# Antibody replacements against a DUF6455 family protein

The target is a DUF6455 family protein from Sedimentitalea.

Target sequence: MGIFSNLYKSTDLVNGMADRLCVGMSEFISQNPERYAPLLRTMAIKCTGCSAQADCHRLQGRSMHLDKAPMYCVNKTTLDALRQR

Starting antibody Fv, with heavy (HC) and light (LC) chains each numbered sequentially: VH: DVQLQESGPSLVKPSQTLSLTCSVTGDSVRRRVWSWIRKFPGNRLEYMGYVLPSGQAGYNPSLKSRISITRDTSKNQYYLDLNSVTTEDTATYYCANYELEYWGQGTLVTVSA VL: DIVLTQSPATLSVTPGNSVSLSCRASQSILINLHWYQQKSHESPRLLIKYSSERESGIPSRFRGRGRGTRFRLSINSVETEDFGMYFCQQDLQELPTFGGGTKLEIK

Predicted structure:
Amino acid sequence: MGIFSNLYKSTDLVNGMADRLCVGMSEFISQNPERYAPLLRTMAIKCTGCSAQADCHRLQGRSMHLDKAPMYCVNKTTLDALRQR
Amino acid sequence: DVQLQESGPSLVKPSQTLSLTCSVTGDSVRRRVWSWIRKFPGNRLEYMGYVLPSGQAGYNPSLKSRISITRDTSKNQYYLDLNSVTTEDTATYYCANYELEYWGQGTLVTVSA
Amino acid sequence: DIVLTQSPATLSVTPGNSVSLSCRASQSILINLHWYQQKSHESPRLLIKYSSERESGIPSRFRGRGRGTRFRLSINSVETEDFGMYFCQQDLQELPTFGGGTKLEIK
């Protein structure tokens, strides 16, 4: 658990947000892993440096569905673009 | 306001290690992902790599055998080491955050015998 | 690898006129395309992120558009301080790549 916990936690946050937005990240990755696995990794890297991780975690804990990503989400624009594909 | 400043030697001999420091003010090196980028003569930009808040780094595959990016959170600094340099490594080196929003002023490093 | 191709390499313009700079990606990068300005002896300056979102403090004469593989940066009524290099950059892949640049110079 040691040296990967921050990137691991951030990947969970990104997948959790995508799930609540009905963005099918696992389906995107399964259809084109060469494109979407690096995108997920980029979003996770951005999330490791985000000051709002605690706010994101609390929001995910109280809501199973979101109509839009919160304004503080560093990945909001990318997730919105994925929804509109 | 986040500010970054590169420091280090301006001249390095071939086969030596190029070592640069980025000093960060207005934010914590521990809290963000930080990057090194270089610009070659002729205006070609190359992303070199990053360091995460965990201390893990990721590198451009073209440099992976020669590059190391590390940090010292107590000094609020992060570092570039590029081993075994050649004249092809002559460039202006920049530090920046991962999103490339805040850039240092750049430091020209010349590799010459 | 995602290659970004910018055109034209050089664009000569009289101040007051408008220009459009092109960036083409070798494969779709969604809207993950960002624009930078670099003047002589300065660091790159982020102008536009995610194809069309102006960075804080960037004049409204700079406008970005595009998605997929074709992106453009427009500068309405070019001012003397706008001359310099313009780069596009993508971050769909884990490590970003840059276009070769367009030099905007006085005619």
């Amino acid at each position: 658990m040691g040296i990967f916990s921050n990137l691991y936690k951030s990947t969970d946050l990104v997948n959790g947000m995508a799930d609540r937005l009905c963005v099918g990240m696992s389906e995107f990755i399964s259809q084109n892993p060469e494109r979407y696995a690096p995108l997920l990794r980029t979003m996770a890297i951005k999330c490791t440096g985000c000051s709002a991780q605690a706010d994101c975690h609390r929001l995910q804990g109280r809501s199973m569905h979101l109509d839009k990503a919160p304004m503080y989400c560093v990945n909001k624009t990318t997730l919105d673009a994925l929804r509109q594909r | 306001d986040v500010q970054l400043q590169e420091s280090g030697p301006s001249l390095v001999k071939p086969s030596q290690t190029l070592s640069l420091t980025c000093s960060v003010t207005g934010d914590s090196v521990r809290r963000r992902v930080w990057s090194w980028i270089r610009k070659f003569p002729g205006n070609r930009l190359e992303y070199m790599g990053y360091v995460l808040p965990s201390g893990q780094a990721g590198y451009n595959p073209s440099l992976k055998s020669r590059i190391s990016i590390t940090r010292d959170t107590s000094k609020n600094q992060y570092y570039l080491d590029l081993n075994s340099v050649t004249t092809e490594d002559t460039a202006t080196y920049y530090c920046a955050n991962y999103e490339l929003e805040y850039w240092g002023q750049g430091t020209l490093v010349t590799v010459s015998a | 690898d995602i290659v970004l191709t910018q055109s034209p390499a050089t664009l000569s313009v009289t101040p007051g006129n408008s220009v459009s700079l092109s960036c083409r990606a070798s494969q779709s990068i969604l809207i993950n395309l960002h624009w930078y300005q670099q003047k002589s002896h300065e660091s790159p300056r982020l102008l536009i992120k995610y194809s069309s979102e102006r960075e804080s403090g960037i004049p409204s004469r700079f406008r970005g558009r595009g998605r997929g593989t074709r992106f453009r940066l427009s500068i309405n009524s070019v001012e003397t301080e706008d001359f310099g290099m313009y780069f596009c950059q993508q971050d769909l892949q884990e490590l970003p790549t840059f276009g070769g640049g367009t030099k905007l110079e006085i005619k």

All structures and binding effects here are model predictions, and experiments might show otherwise.

## Step 1: HC P53L

HC P53, in CDR-H2, rests against target T48. Relative to the template (the best design so far), would leucine be expected to raise or lower binding?

Prediction: Lower it, most likely. Leucine still meets T48, so the loss may reflect proline's role in shaping the loop.

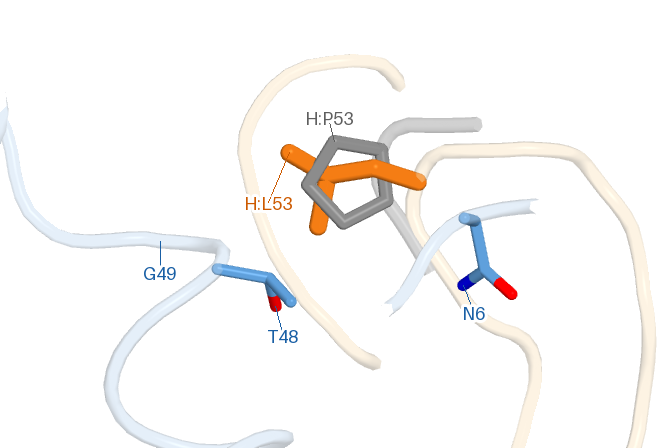
HC P53L near target N6, T48 and G49, with the old side chain gray, the new one orange and target residues blue. Each close-up shows one of several predicted models, with close polar atoms joined by dashes; some don't hold up in repeat predictions, and the text doesn't count them.

## Step 2: HC P53T + LC S28R

HC P53 touches target T48, and LC S28, in CDR-L1, makes a backbone hydrogen bond with target R35. How should this variant rank against the template?

Prediction: Far below it, with no reliable pose. Losing proline or bringing arginine near R35 could each hurt, but their effects cannot be separated.

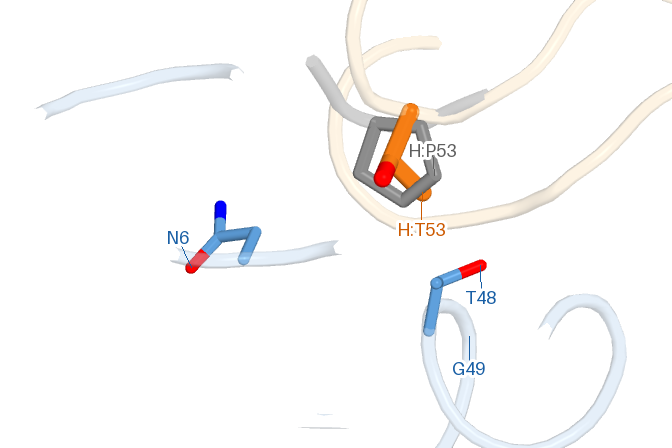
HC P53T near target N6, T48 and G49.

## Step 3: LC E53D

LC E53, in CDR-L2, only grazes target T77. Does aspartate compromise binding?

Prediction: No, it roughly matches the template, which stays. The shorter acid makes no lasting contact, but there was probably little to lose.

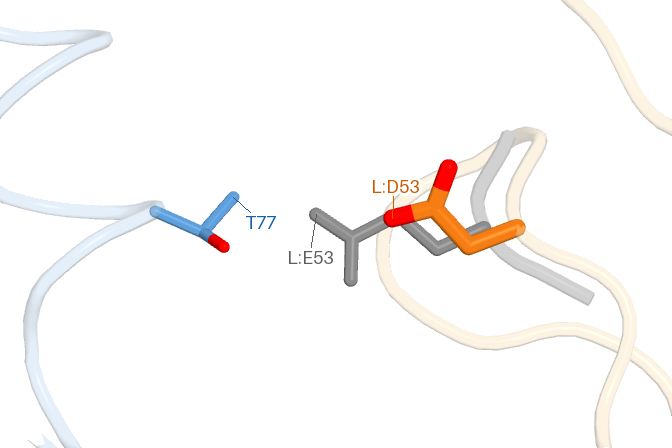
LC E53D near target T77.

## Step 4: LC Q93E

LC Q93, in CDR-L3, makes a backbone hydrogen bond with target T42. Does glutamate tighten or loosen the modelled complex?

Prediction: It tightens the complex, and this variant becomes the template. The same bond persists, so contacts do not explain the gain. Negative charge may suit a helix carrying target R35, R41 and K46.

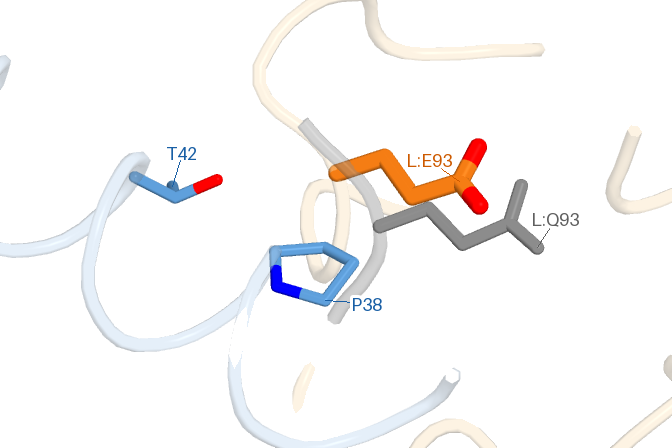
LC Q93E near target P38 and T42.

## Step 5: LC E53P + LC L92R

LC E53 now touches and hydrogen-bonds to target T77. LC L92, in CDR-L3, lies against target R35 and L39, with a backbone hydrogen bond to T42. Do these replacements make a better binder?

Prediction: No, a far worse one, whose placement is uncertain. Proline cannot make glutamate's side-chain bond, and arginine puts positive charge near R35. Either could be responsible.

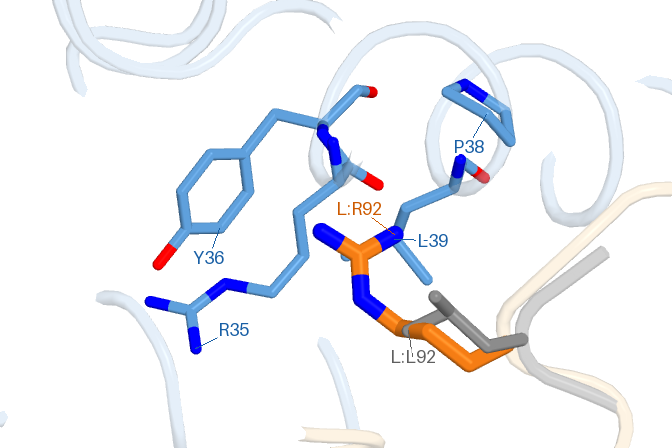
LC L92R, laid onto the earlier pose, near target R35, Y36, P38 and L39.

## Step 6: HC Y98G

HC Y98, in CDR-H3, packs against target I45 and K46. Would glycine be expected to raise or lower binding?

Prediction: Lower it sharply, most likely. No dependable pose emerges. Removing the ring probably leaves a cavity against these helix residues.

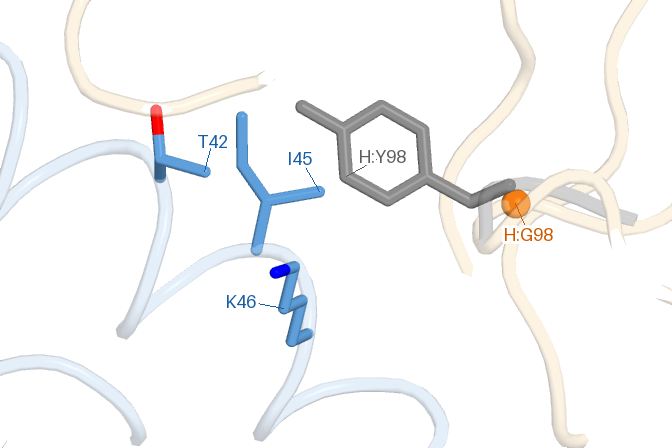
HC Y98G, laid onto the earlier pose, near target T42, I45 and K46.

## Step 7: HC L52G + LC S28D

HC L52, in CDR-H2, contacts target I45, while LC S28 now just brushes target R35. How should this variant rank?

Prediction: About level with the template, which is kept. Glycine has no stable contact, while aspartate packs against R35 and makes a backbone hydrogen bond with it. A loss and a gain may cancel, or both may be small.

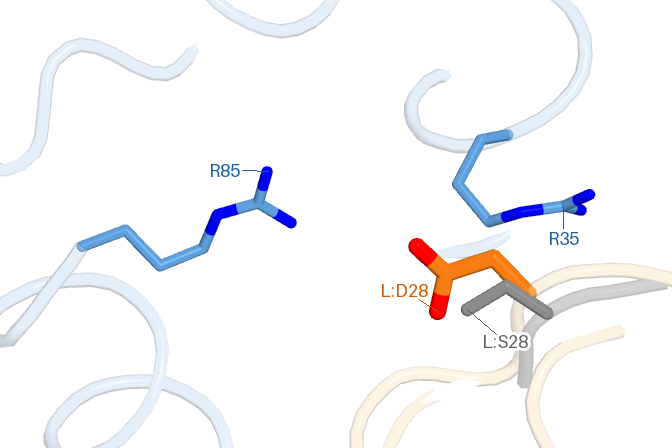
LC S28D near target R35 and R85.

## Step 8: HC Y98V

The ring of HC Y98 covers target I45 and K46. Does valine compromise binding?

Prediction: Yes, severely, and the complex cannot be modelled with confidence. Valine is hydrophobic but probably too short to cover the same surface.

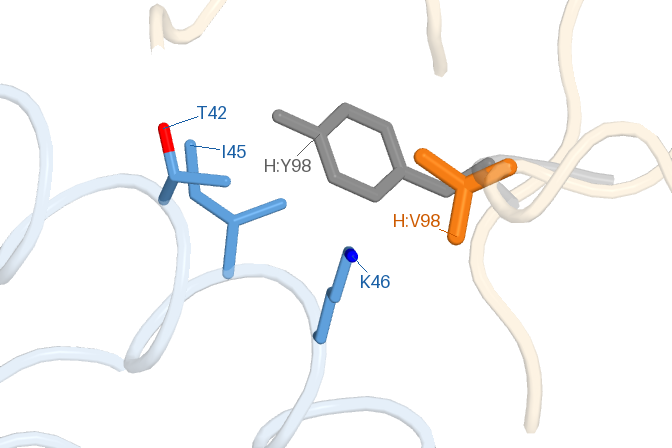
HC Y98V near target T42, I45 and K46.

## Step 9: HC Y98N

Asparagine puts a polar amide where HC Y98 meets target I45 and K46. Does it tighten or loosen the modelled complex?

Prediction: It loosens the complex greatly, leaving the pose unresolved. Together, glycine, valine and asparagine suggest that this site needs a large, perhaps aromatic, side chain.

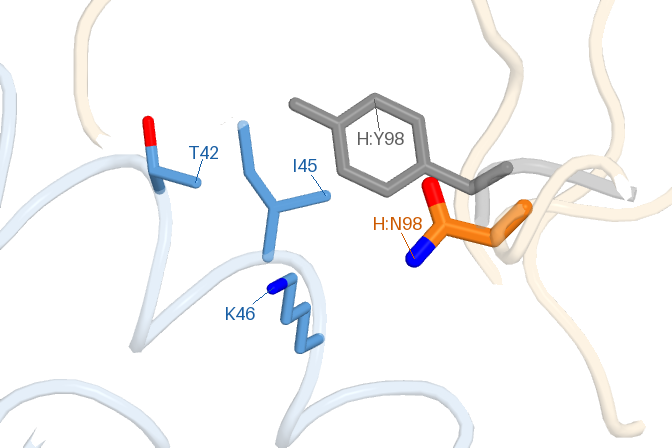
HC Y98N near target T42, I45 and K46.

## Step 10: HC S54N + LC D91S

HC S54, in CDR-H2, touches target N6. LC D91, in CDR-L3, forms a salt bridge with target K46. Does this pair make a better binder?

Prediction: Yes, and both replacements enter the template. HC N54 reaches target S5 as well as N6, while LC S91 gives up the salt bridge and grazes target T42. Elsewhere, HC E99 gains contact with target K46, and LC I31 leaves target T77. The new packing may outweigh the losses, but neither replacement can be credited alone.

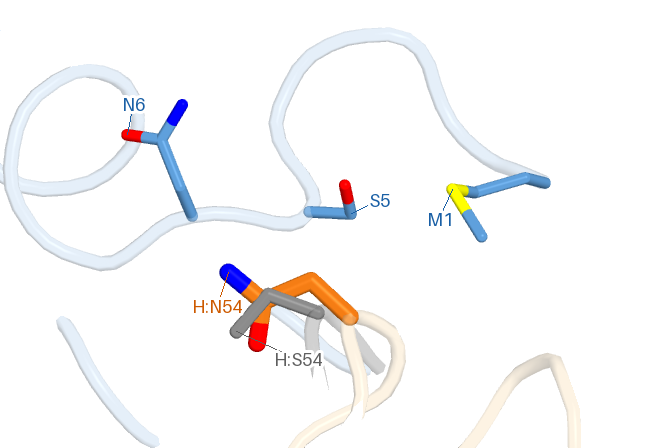
HC S54N near target M1, S5 and N6.

## Step 11: LC Y50K

LC Y50, in CDR-L2, hydrogen-bonds to target K46 and leans on target T77. Would lysine be expected to raise or lower binding?

Prediction: Lower it greatly, most likely, with no trustworthy pose. Lysine removes the ring and its hydroxyl, and its charge probably repels K46.

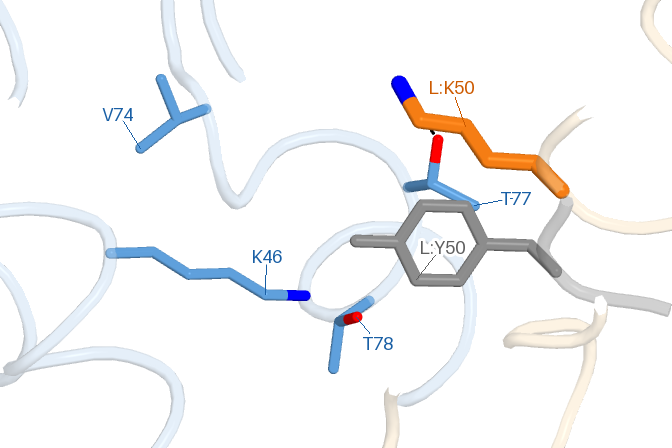
LC Y50K near target K46, V74, T77 and T78.

## Step 12: HC L52S

HC L52 now only skims target I45 and T48. How should the serine variant rank?

Prediction: Far below the template, without a convincing pose. Such light contacts do not explain this, especially as glycine was tolerated alongside LC S28D in an earlier template.

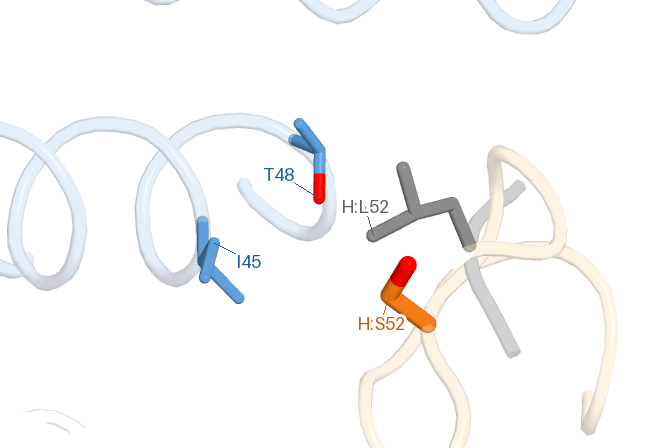
HC L52S near target I45 and T48.

## Step 13: HC N54F + LC L30F

HC N54 sits against target S5 and N6, and LC L30, in CDR-L1, against target R35. Do phenylalanines at both positions compromise binding?

Prediction: Yes, heavily, and the model finds no secure placement. Either ring could crowd its site, and the pair does not reveal which matters.

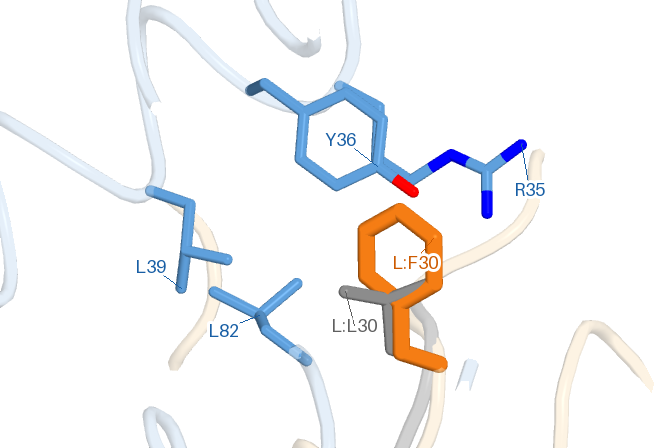
LC L30F, laid onto the earlier pose, near target R35, Y36, L39 and L82.

## Step 14: LC N32Q

LC N32, in CDR-L1, hardly reaches target L39 and T78. Does glutamine tighten or loosen the modelled complex?

Prediction: It tightens the complex and joins the template. Glutamine packs against L39 and hydrogen-bonds to T78. Its extra methylene probably brings the amide within reach.

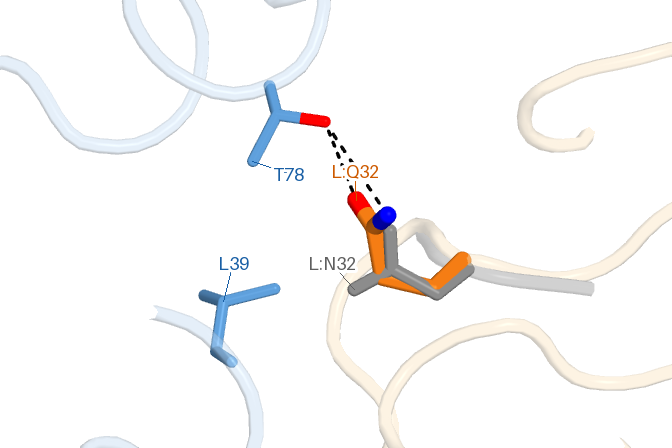
LC N32Q near target L39 and T78.

## Step 15: HC L52Y

HC L52 remains in marginal contact with target I45 and T48. Does tyrosine make a better binder?

Prediction: No, a much worse one, with a doubtful pose. Bulk alone cannot be the explanation, since serine also fares poorly. This position may influence loop shape in ways the contacts do not show.

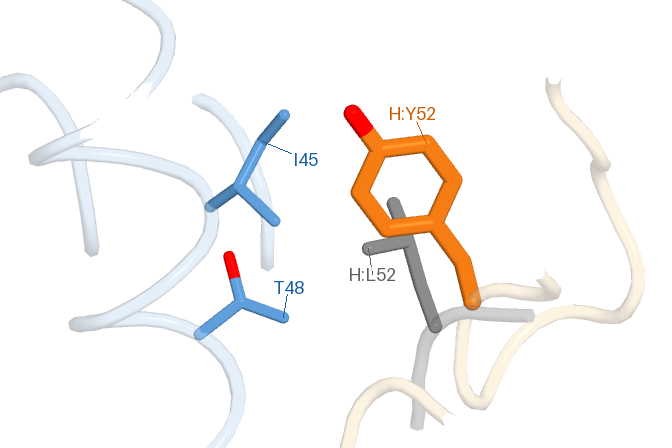
HC L52Y near target I45 and T48.

## Step 16: LC Y50G

LC Y50 still hydrogen-bonds to target K46 and packs against target T77. Would glycine be expected to raise or lower binding?

Prediction: Lower it, most likely. Glycine loses the bond and scarcely touches T77. The drop is smaller than with lysine in an earlier template, perhaps because glycine adds no repelling charge.

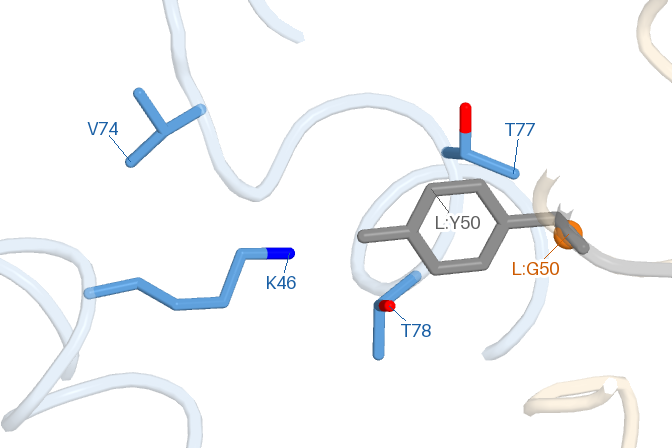
LC Y50G near target K46, V74, T77 and T78.

## Step 17: LC S28E

LC S28 has only faint contact with target R35. How should the glutamate variant rank?

Prediction: About level with the template, so serine stays. Glutamate lies against R35 without forming a salt bridge, and this extra contact seems to add little.

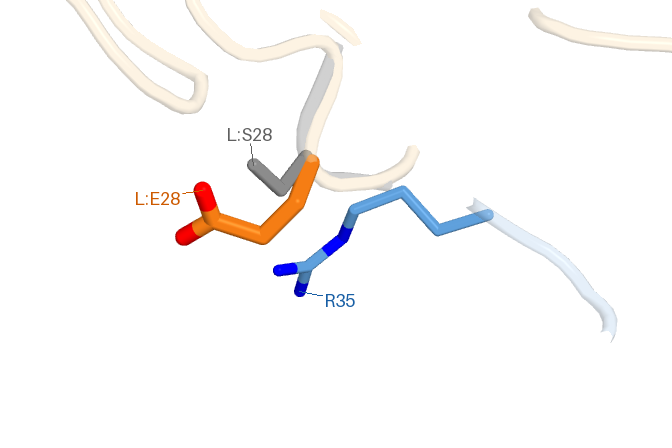
LC S28E near target R35.

## The final design

The best design, from step 14, carries HC S54N + LC N32Q + LC D91S + LC Q93E. It is predicted to bind far better than the starting antibody, with a confidently modelled interface.

Final sequences: VH: DVQLQESGPSLVKPSQTLSLTCSVTGDSVRRRVWSWIRKFPGNRLEYMGYVLPNGQAGYNPSLKSRISITRDTSKNQYYLDLNSVTTEDTATYYCANYELEYWGQGTLVTVSA VL: DIVLTQSPATLSVTPGNSVSLSCRASQSILIQLHWYQQKSHESPRLLIKYSSERESGIPSRFRGRGRGTRFRLSINSVETEDFGMYFCQQSLEELPTFGGGTKLEIK

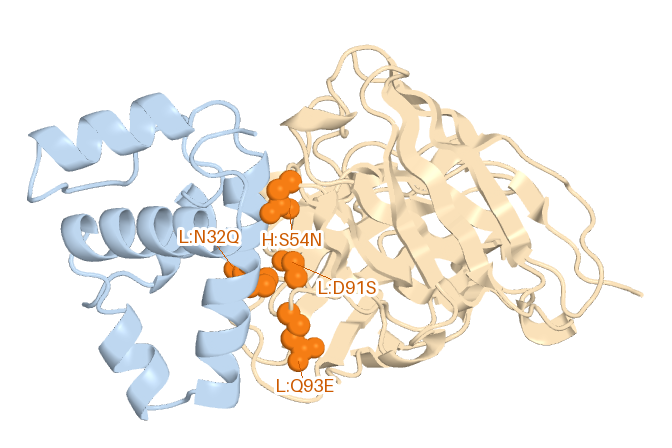
The final complex, with the target pale blue, the binder pale orange and side chains that differ from the start as orange spheres.

## What this target wants from a binder

The predictions favor broad packing along the target helix running through R35 to K46. Target I45 is covered by HC V33, Y50 and Y98, and the large ring at HC 98 also meets target K46. Tyrosine is favored at LC 50 too, linking target K46 and T77. LC L30 and L92 supply nonpolar contact around target R35, Y36 and L39, while LC E94 forms a salt bridge with target R41.

Reach and charge matter at particular sites. The predictions favor glutamine at LC 32, long enough to meet target L39 and T78, and glutamate at LC 93. In CDR-H2 they favor keeping L52 and P53 near target I45 and T48. Asparagine at HC 54, finally touching target M1 and S5, is supported only together with serine at LC 91.

The predictions argue against small side chains at HC 98, lysine or glycine at LC 50, serine or tyrosine at HC 52, and leucine at HC 53. Arginine near target R35 and phenylalanine at HC 54 or LC 30 are suspect, though tested only in pairs. Acids are no general recipe: glutamate at LC 28 brings no clear predicted gain, and the best design does without the LC D91 salt bridge.